Scientist: The target is a fluoroacetyl-CoA-specific thioesterase-like domain-containing protein from Bacillota, with this sequence: MQKRIHHSIFMEEIQMNEKAIIKKEVTKDMLAVNVGSGSLSVLATPSICALFENASAQLAQRYLAPNKTTVGCSLSIDHTAPTPLGMTITVTAELVEHEGRSFRFHLTAEDEKGVCATGDHTRVEVSSRRFQQKADDKKNADN

The starting design is a 63-residue minibinder: GIIARVRITIDMPAFEAERKALVEELRAKSNLSEEELKEKGNEIYDFLLADYHAGRPVEIEGL

Here is the predicted structure of the unmutated complex.
Amino acid sequence: MQKRIHHSIFMEEIQMNEKAIIKKEVTKDMLAVNVGSGSLSVLATPSICALFENASAQLAQRYLAPNKTTVGCSLSIDHTAPTPLGMTITVTAELVEHEGRSFRFHLTAEDEKGVCATGDHTRVEVSSRRFQQKADDKKNADN
Amino acid sequence: GIIARVRITIDMPAFEAERKALVEELRAKSNLSEEELKEKGNEIYDFLLADYHAGRPVEIEGL
Repeated sequence: MQKRIHHSIFMEEIQMNEKAIIKKEVTKDMLAVNVGSGSLSVLATPSICALFENASAQLAQRYLAPNKTTVGCSLSIDHTAPTPLGMTITVTAELVEHEGRSFRFHLTAEDEKGVCATGDHTRVEVSSRRFQQKADDKKNADN
Repeated sequence: GIIARVRITIDMPAFEAERKALVEELRAKSNLSEEELKEKGNEIYDFLLADYHAGRPVEIEGL
């Protein structure tokens, strides 16, 4: 006997609970001193932001046709512990809401010693071609 | 403690208000079919979002 879970429960009361995980060894190019965001040889905050957006974008892409992409509309993170060269950072993006074109994520980054960043992120579906064309057209725009 | 705090946000309420206004203006001033208006609405969405994305504020606090 098949138990019916109605689509109204799926769409209104059940959050989609999917995750994308990226594991990355911290390399020299990711360090604050080398990205230019600080003077220390530790994983740079901008590098963590890039990993968060990468994980989120990959997850959102599962819902999109090939000619679509997402762009980041908000990113709010707290970077709370440093990670040195050679440790592994594990970044998790959890899709917590998908309505229309909009995707919202909870973000966590951990190294072998614990949590080092948390945050929230929103992305919006756009046409890849149209969005890129608008950006490229900026080069040729008059004042 | 906090090493750094990053906040980057598009003003989505302003974007949606302007997007809606542009679509309604197009509807009032054109003879487009509903299919054509839908396609133009999608163009408006993507182009307007690119402008808002380009102008979004970036706030970074910490180290």

How does it sit on the target?

Colleague: Its first strand pairs with a target strand, making backbone hydrogen bonds to Leu75, Ile77 and His79, and the following loop adds one to the target's Cys73. Its second helix lies across the target's Val124, Val126 and Phe131, with acidic side chains reaching the target's Arg101, Arg130 and Lys134. All the structures and binding effects here are computed rather than measured, so they may be mistaken.

Scientist: How would you describe the impact of the binder substitution I10Y on binding?

Colleague: Negative, by the prediction. Ile10, in the loop after the first strand, rests against the target's Cys73 and bonds to its backbone. With tyrosine, the binder has no reliable placement. The ring may be too bulky for this spot.

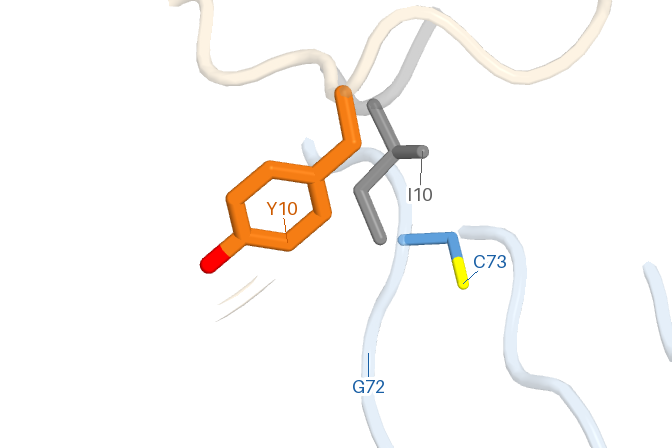
I10Y, with the old side chain in gray, the new one in orange, and the target's Gly72 and Cys73 in blue. In every panel, a dashed line is a polar contact in that particular model; a bond that most other predictions lack is treated as absent in the text.

Scientist: Does I3Y+A4N reduce the binder's affinity for the target?

Colleague: Yes, predicted affinity decreases. Both original residues are in the first strand and pair with the backbone of the target's His79. Ile3 also lies along the target from His79 to Pro82, while Ala4 meets its Thr45. The variant's position is uncertain. Larger side chains might crowd the pairing, but neither substitution can be singled out.

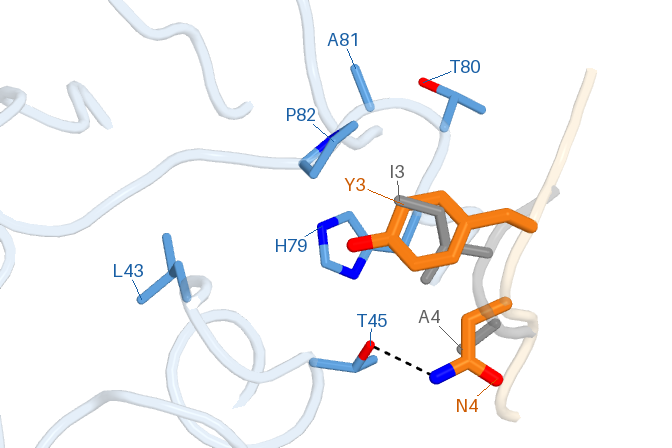
I3Y+A4N beside the target's Thr45, His79, Thr80, Ala81 and Pro82.

Scientist: Is binding lower or higher after N42R?

Colleague: Lower, as modelled. Asn42, in the second helix, hydrogen-bonds to the target's Arg101. Arginine is longer and brings positive charge toward an already positive patch. Either could hurt, though there is no dependable structure of this complex to check.

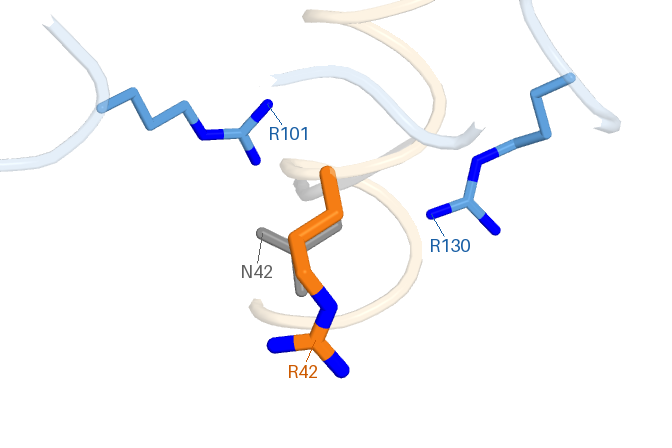
N42R near the target's Arg101 and Arg130.

Scientist: Is D46W likely to hurt the interaction?

Colleague: Yes, it is predicted to hurt badly. Asp46, in the second helix, forms salt bridges with the target's Arg101 and Arg130, touches its Val126 and hydrogen-bonds to the backbone of its Ser127. The variant cannot be placed with confidence. A large, neutral tryptophan presumably cannot replace a compact carboxylate between two arginines.

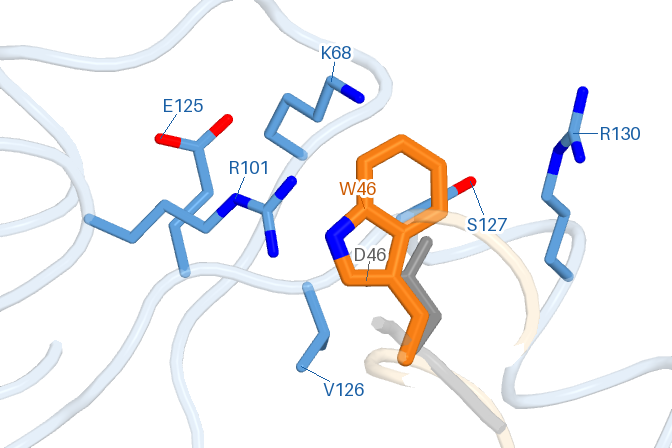
D46W among the target's Arg101, Val126, Ser127 and Arg130.

Scientist: What impact does R5L+F47E have?

Colleague: The expected impact is negative. Arg5, on the first strand, makes a salt bridge with the target's Asp78, and Phe47, on the second helix, leans on the target's Arg130 and Lys134. How the variant sits is unclear. Leucine gives up the charge and glutamate gives up the aromatic surface, so either loss could be responsible.

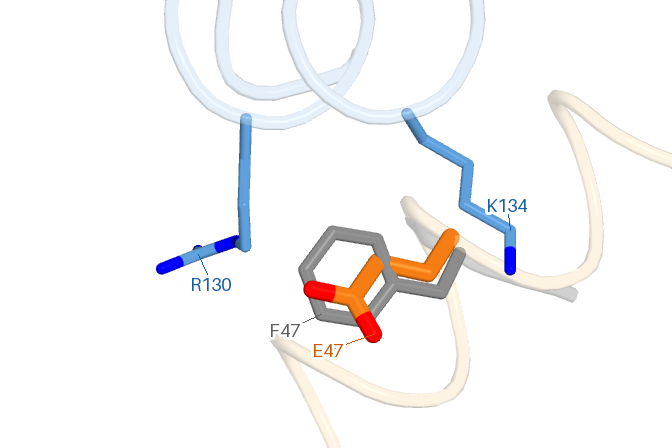
F47E beside the target's Arg130 and Lys134.

Scientist: Does I10W+L63V reduce affinity?

Colleague: Yes, computed affinity drops, and no convincing arrangement emerges. Leu63, at the binder's tail, only grazes the target's Ser37, whereas Ile10 sits against the target's Cys73. Given I10Y, I suspect the large ring at position 10, though L63V could contribute. The starting design remains the best so far.

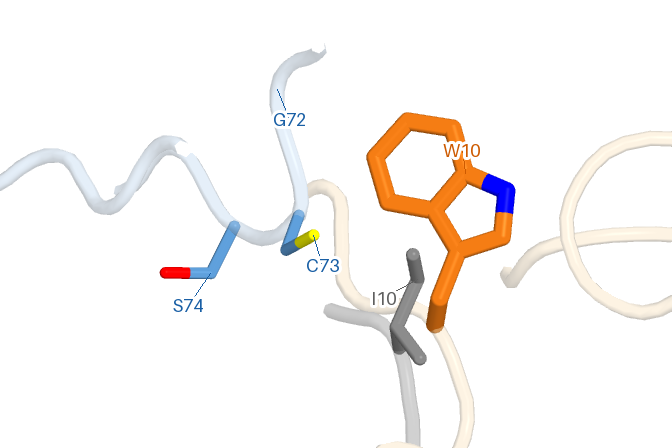
I10W beside the target's Gly72, Cys73 and Ser74.

Scientist: Is binding lower or higher with I2L+P57K?

Colleague: Much higher in the prediction, so both substitutions are carried forward. The contacts don't explain it. Leu2, just before the first strand, touches the target's Asp78 as Ile2 does. Position 57, in the second strand, has no lasting target contact as proline or lysine, and the binder's Thr9 even loses contact with the target's Ser74. Neither substitution can take the credit alone.

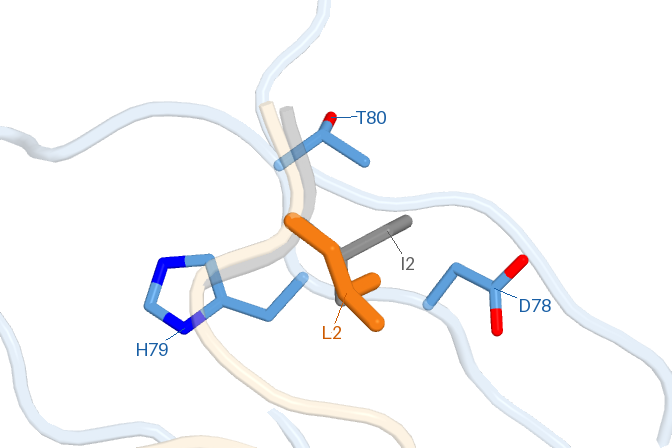
I2L near the target's Asp78, His79 and Thr80.

Scientist: On that background, is N42Q likely to hurt?

Colleague: Yes, it is expected to. Gln42 only brushes the target's Arg101 and Arg130, losing the hydrogen bond to Arg101, and the binder's Leu49 comes off the target's Cys73. Glutamine offers the same amide one carbon farther out. Together with N42R, that suggests asparagine's shorter reach suits this site.

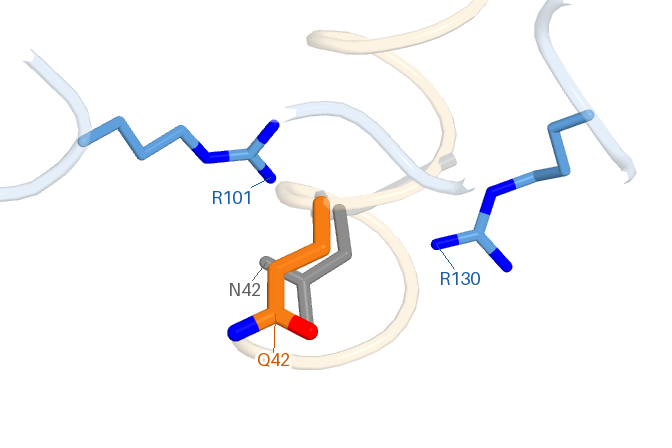
N42Q beside the target's Arg101 and Arg130.

Scientist: How would you describe the impact of I10V?

Colleague: Positive, as predicted, and it joins I2L+P57K in the best design so far. Val10 keeps both the backbone hydrogen bond and the packing with the target's Cys73, so the contacts show no clear cause. Valine is branched like isoleucine but one carbon smaller, and may fit the loop more comfortably.

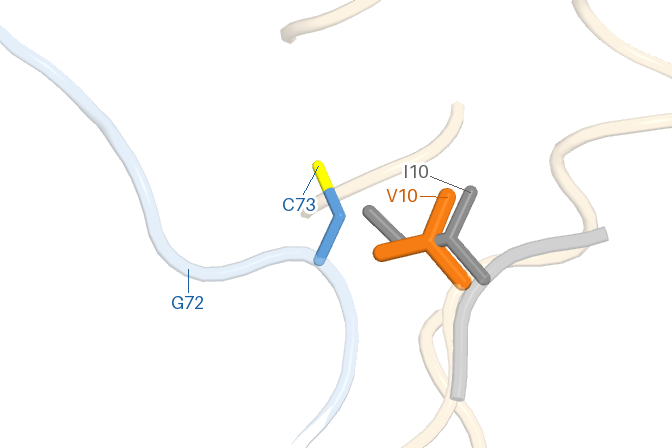
I10V next to the target's Gly72 and Cys73.

Scientist: Does G1S reduce affinity?

Colleague: No, modelled affinity holds about steady, and Gly1 stays. At the binder's tip, glycine skims the target's His79 and Thr80, and serine skims only Thr80. The added hydroxyl appears to have little to engage.

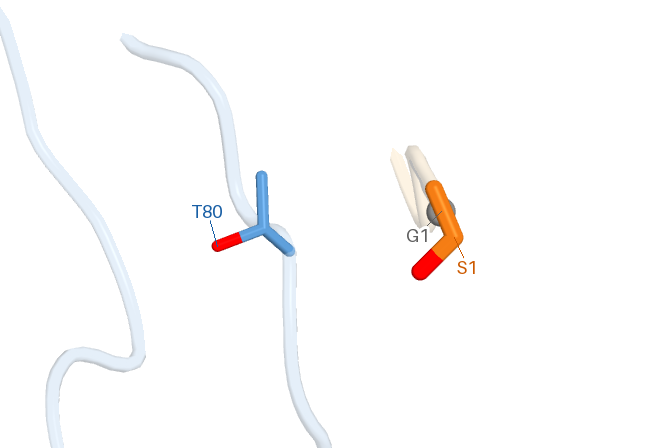
G1S near the target's Thr80.

Scientist: Is binding lower or higher after V10Y+M12V?

Colleague: It is predicted to be lower. Tyr10 still touches the target's Cys73 but loses the backbone hydrogen bond. Met12, in the first helix, also reaches Cys73, which the shorter valine does not. The binder's Arg56 picks up contacts with the target's Gly72 and Cys73, while its Val6 and Asp46 stop packing against the target's Cys49 and Ser127, respectively. Bulk at position 10 may disturb the pairing, but M12V could share the blame.

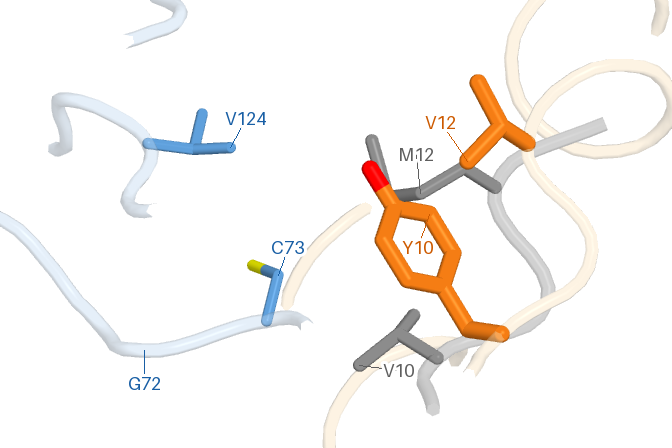
V10Y+M12V with the target's Gly72, Cys73 and Val124.

Scientist: Is A4E+R5D likely to hurt the interaction?

Colleague: Yes, severely, according to the prediction. The variant has no trustworthy placement, so the reasons are inferred. Glutamate puts a larger, charged group where Ala4 meets the target's Thr45. Aspartate replaces Arg5's attraction to the target's Asp78 with likely repulsion. Their separate costs are unknown.

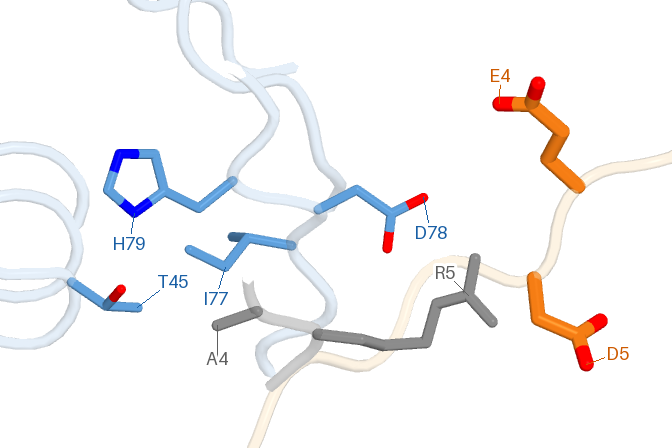
A4E+R5D laid onto the earlier design's pose, with the target's Thr45, Ile77, Asp78 and His79.

Scientist: What is the impact of D46M+F47H?

Colleague: Strongly negative, as computed. Met46 still lies against the target's Val126, Ser127 and Arg130, but both salt bridges and the hydrogen bond are gone. His47 keeps the target's Lys134 and loses Arg130. Nearby, the binder's Tyr45 trades the target's Val124 for a hydrogen bond to the Glu125 backbone, and Leu49 leaves the target's Cys73. Packing at position 46 probably cannot make up for the charge, though F47H may also matter.

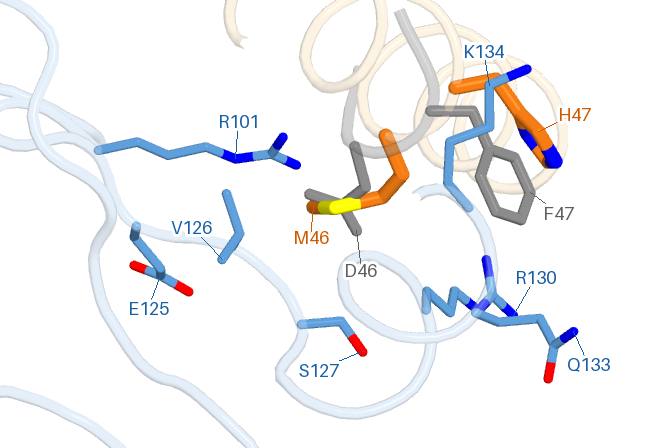
D46M+F47H among the target's Arg101, Val126, Ser127, Arg130 and Lys134.

Scientist: Does I3V+V10M reduce affinity?

Colleague: Yes, expected affinity falls. Val3 keeps its backbone pairing but no longer reaches the target's Pro82. Met10 touches the target's Cys73 without the backbone hydrogen bond. The binder's Met12 and Leu49 both lose Cys73, and Leu49 also loses the target's Phe131, while the binder's Arg56 again meets Gly72 and Cys73. The resemblance to V10Y+M12V points toward position 10, without clearing I3V.

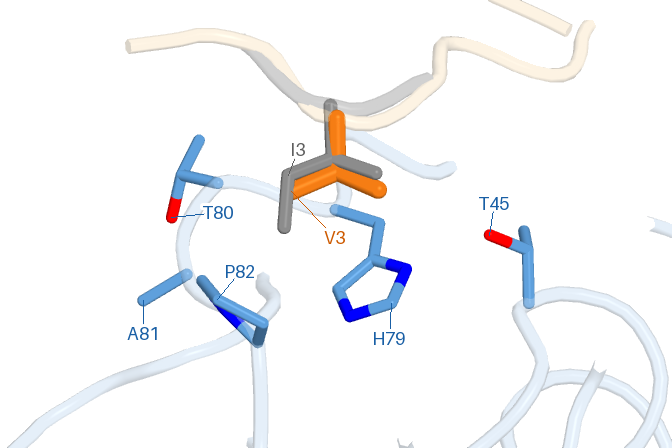
I3V beside the target's His79, Thr80, Ala81 and Pro82.

Scientist: Is binding lower or higher after E39Q?

Colleague: Neither; the prediction is essentially the same, so Glu39 stays. This second-helix residue has only a glancing contact with the target's Arg130, and glutamine has no consistent one. Its charge seems too peripheral to matter much.

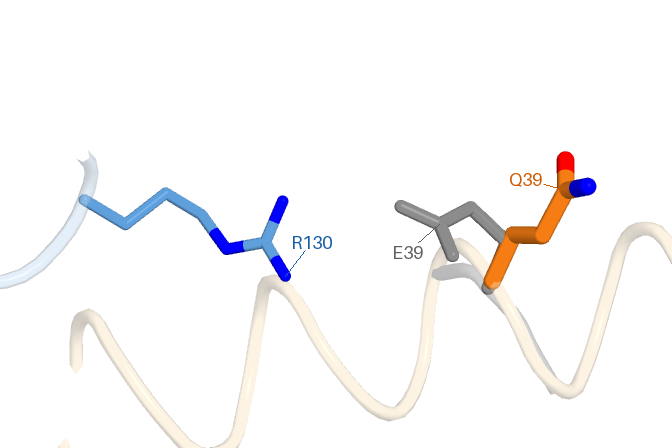
E39Q near the target's Arg130.

Scientist: Is L2V likely to hurt?

Colleague: No, the modelled interaction is about the same, and Leu2 is kept. Valine gives up the contact with the target's Asp78 and only grazes its His79 and Thr80. That packing therefore looks dispensable, and the gain from I2L+P57K remains unexplained.

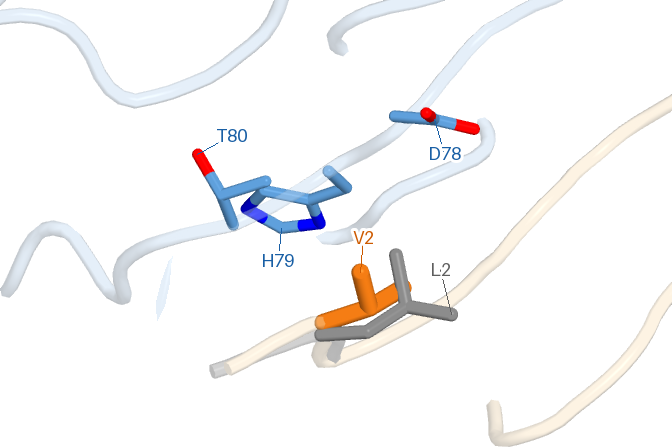
L2V near the target's Asp78, His79 and Thr80.

Scientist: How would you describe the impact of R7V+D46Q?

Colleague: Very negative, by the prediction. On the first strand, Arg7 lies against the target's Ser76 and hydrogen-bonds to it, while valine hardly reaches it. Gln46 retains the packing and the bond to the target's Ser127 backbone, but neither salt bridge. The binder's Tyr45 and Leu49 change contacts as in D46M+F47H, and a new salt bridge from its Glu43 to the target's Arg130 apparently fails to compensate. This again suggests the charge at position 46 matters, although R7V may add to the loss.

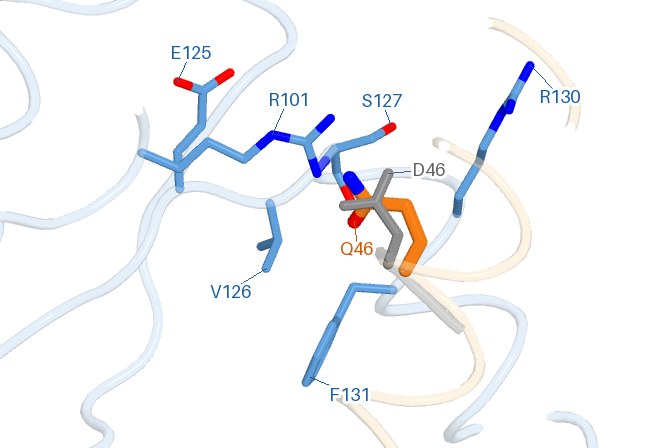
D46Q among the target's Arg101, Val126, Ser127 and Arg130.

Scientist: Which design is best overall?

Colleague: The one carrying I2L+I10V+P57K, which has a confidently modelled interface and is predicted to bind far better than the start. Its sequence is: GLIARVRITVDMPAFEAERKALVEELRAKSNLSEEELKEKGNEIYDFLLADYHAGRKVEIEGL

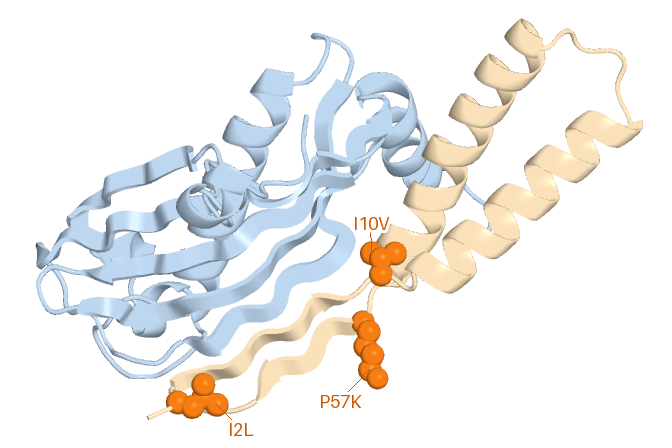
The whole final complex, with the target in pale blue, the binder in pale orange and the side chains of I2L+I10V+P57K as orange spheres.

Scientist: What does this target want from a binder?

Colleague: The predictions favor a strand and loop that pair with the target's backbone from Cys73 to His79. On the binder, that means Ile3 reaching the target's Pro82, a small Ala4, hydrophobic Val6 and Ile8, and Arg5 and Arg7 facing the target's Asp78 and Ser76. Position 10 does best with a small, branched valine.

They also favor a helix that matches the target's basic patch. The binder's Asp46 appears central, bridging the target's Arg101 and Arg130, with the short amide of Asn42 alongside and Asp51 meeting the target's Lys134. The binder's Tyr45, Phe47, Leu49, Ala50 and His53 supply the surrounding packing. Several of these preferences rest only on modelled contacts or paired substitutions.

Binder positions 1, 2 and 39 appear to tolerate conservative changes, and Leu2 with Lys57 is worth keeping. The predictions argue against long or aromatic side chains at position 10, longer ones at 42, an acidic pair at 4 and 5, and especially giving up the compact negative charge at 46.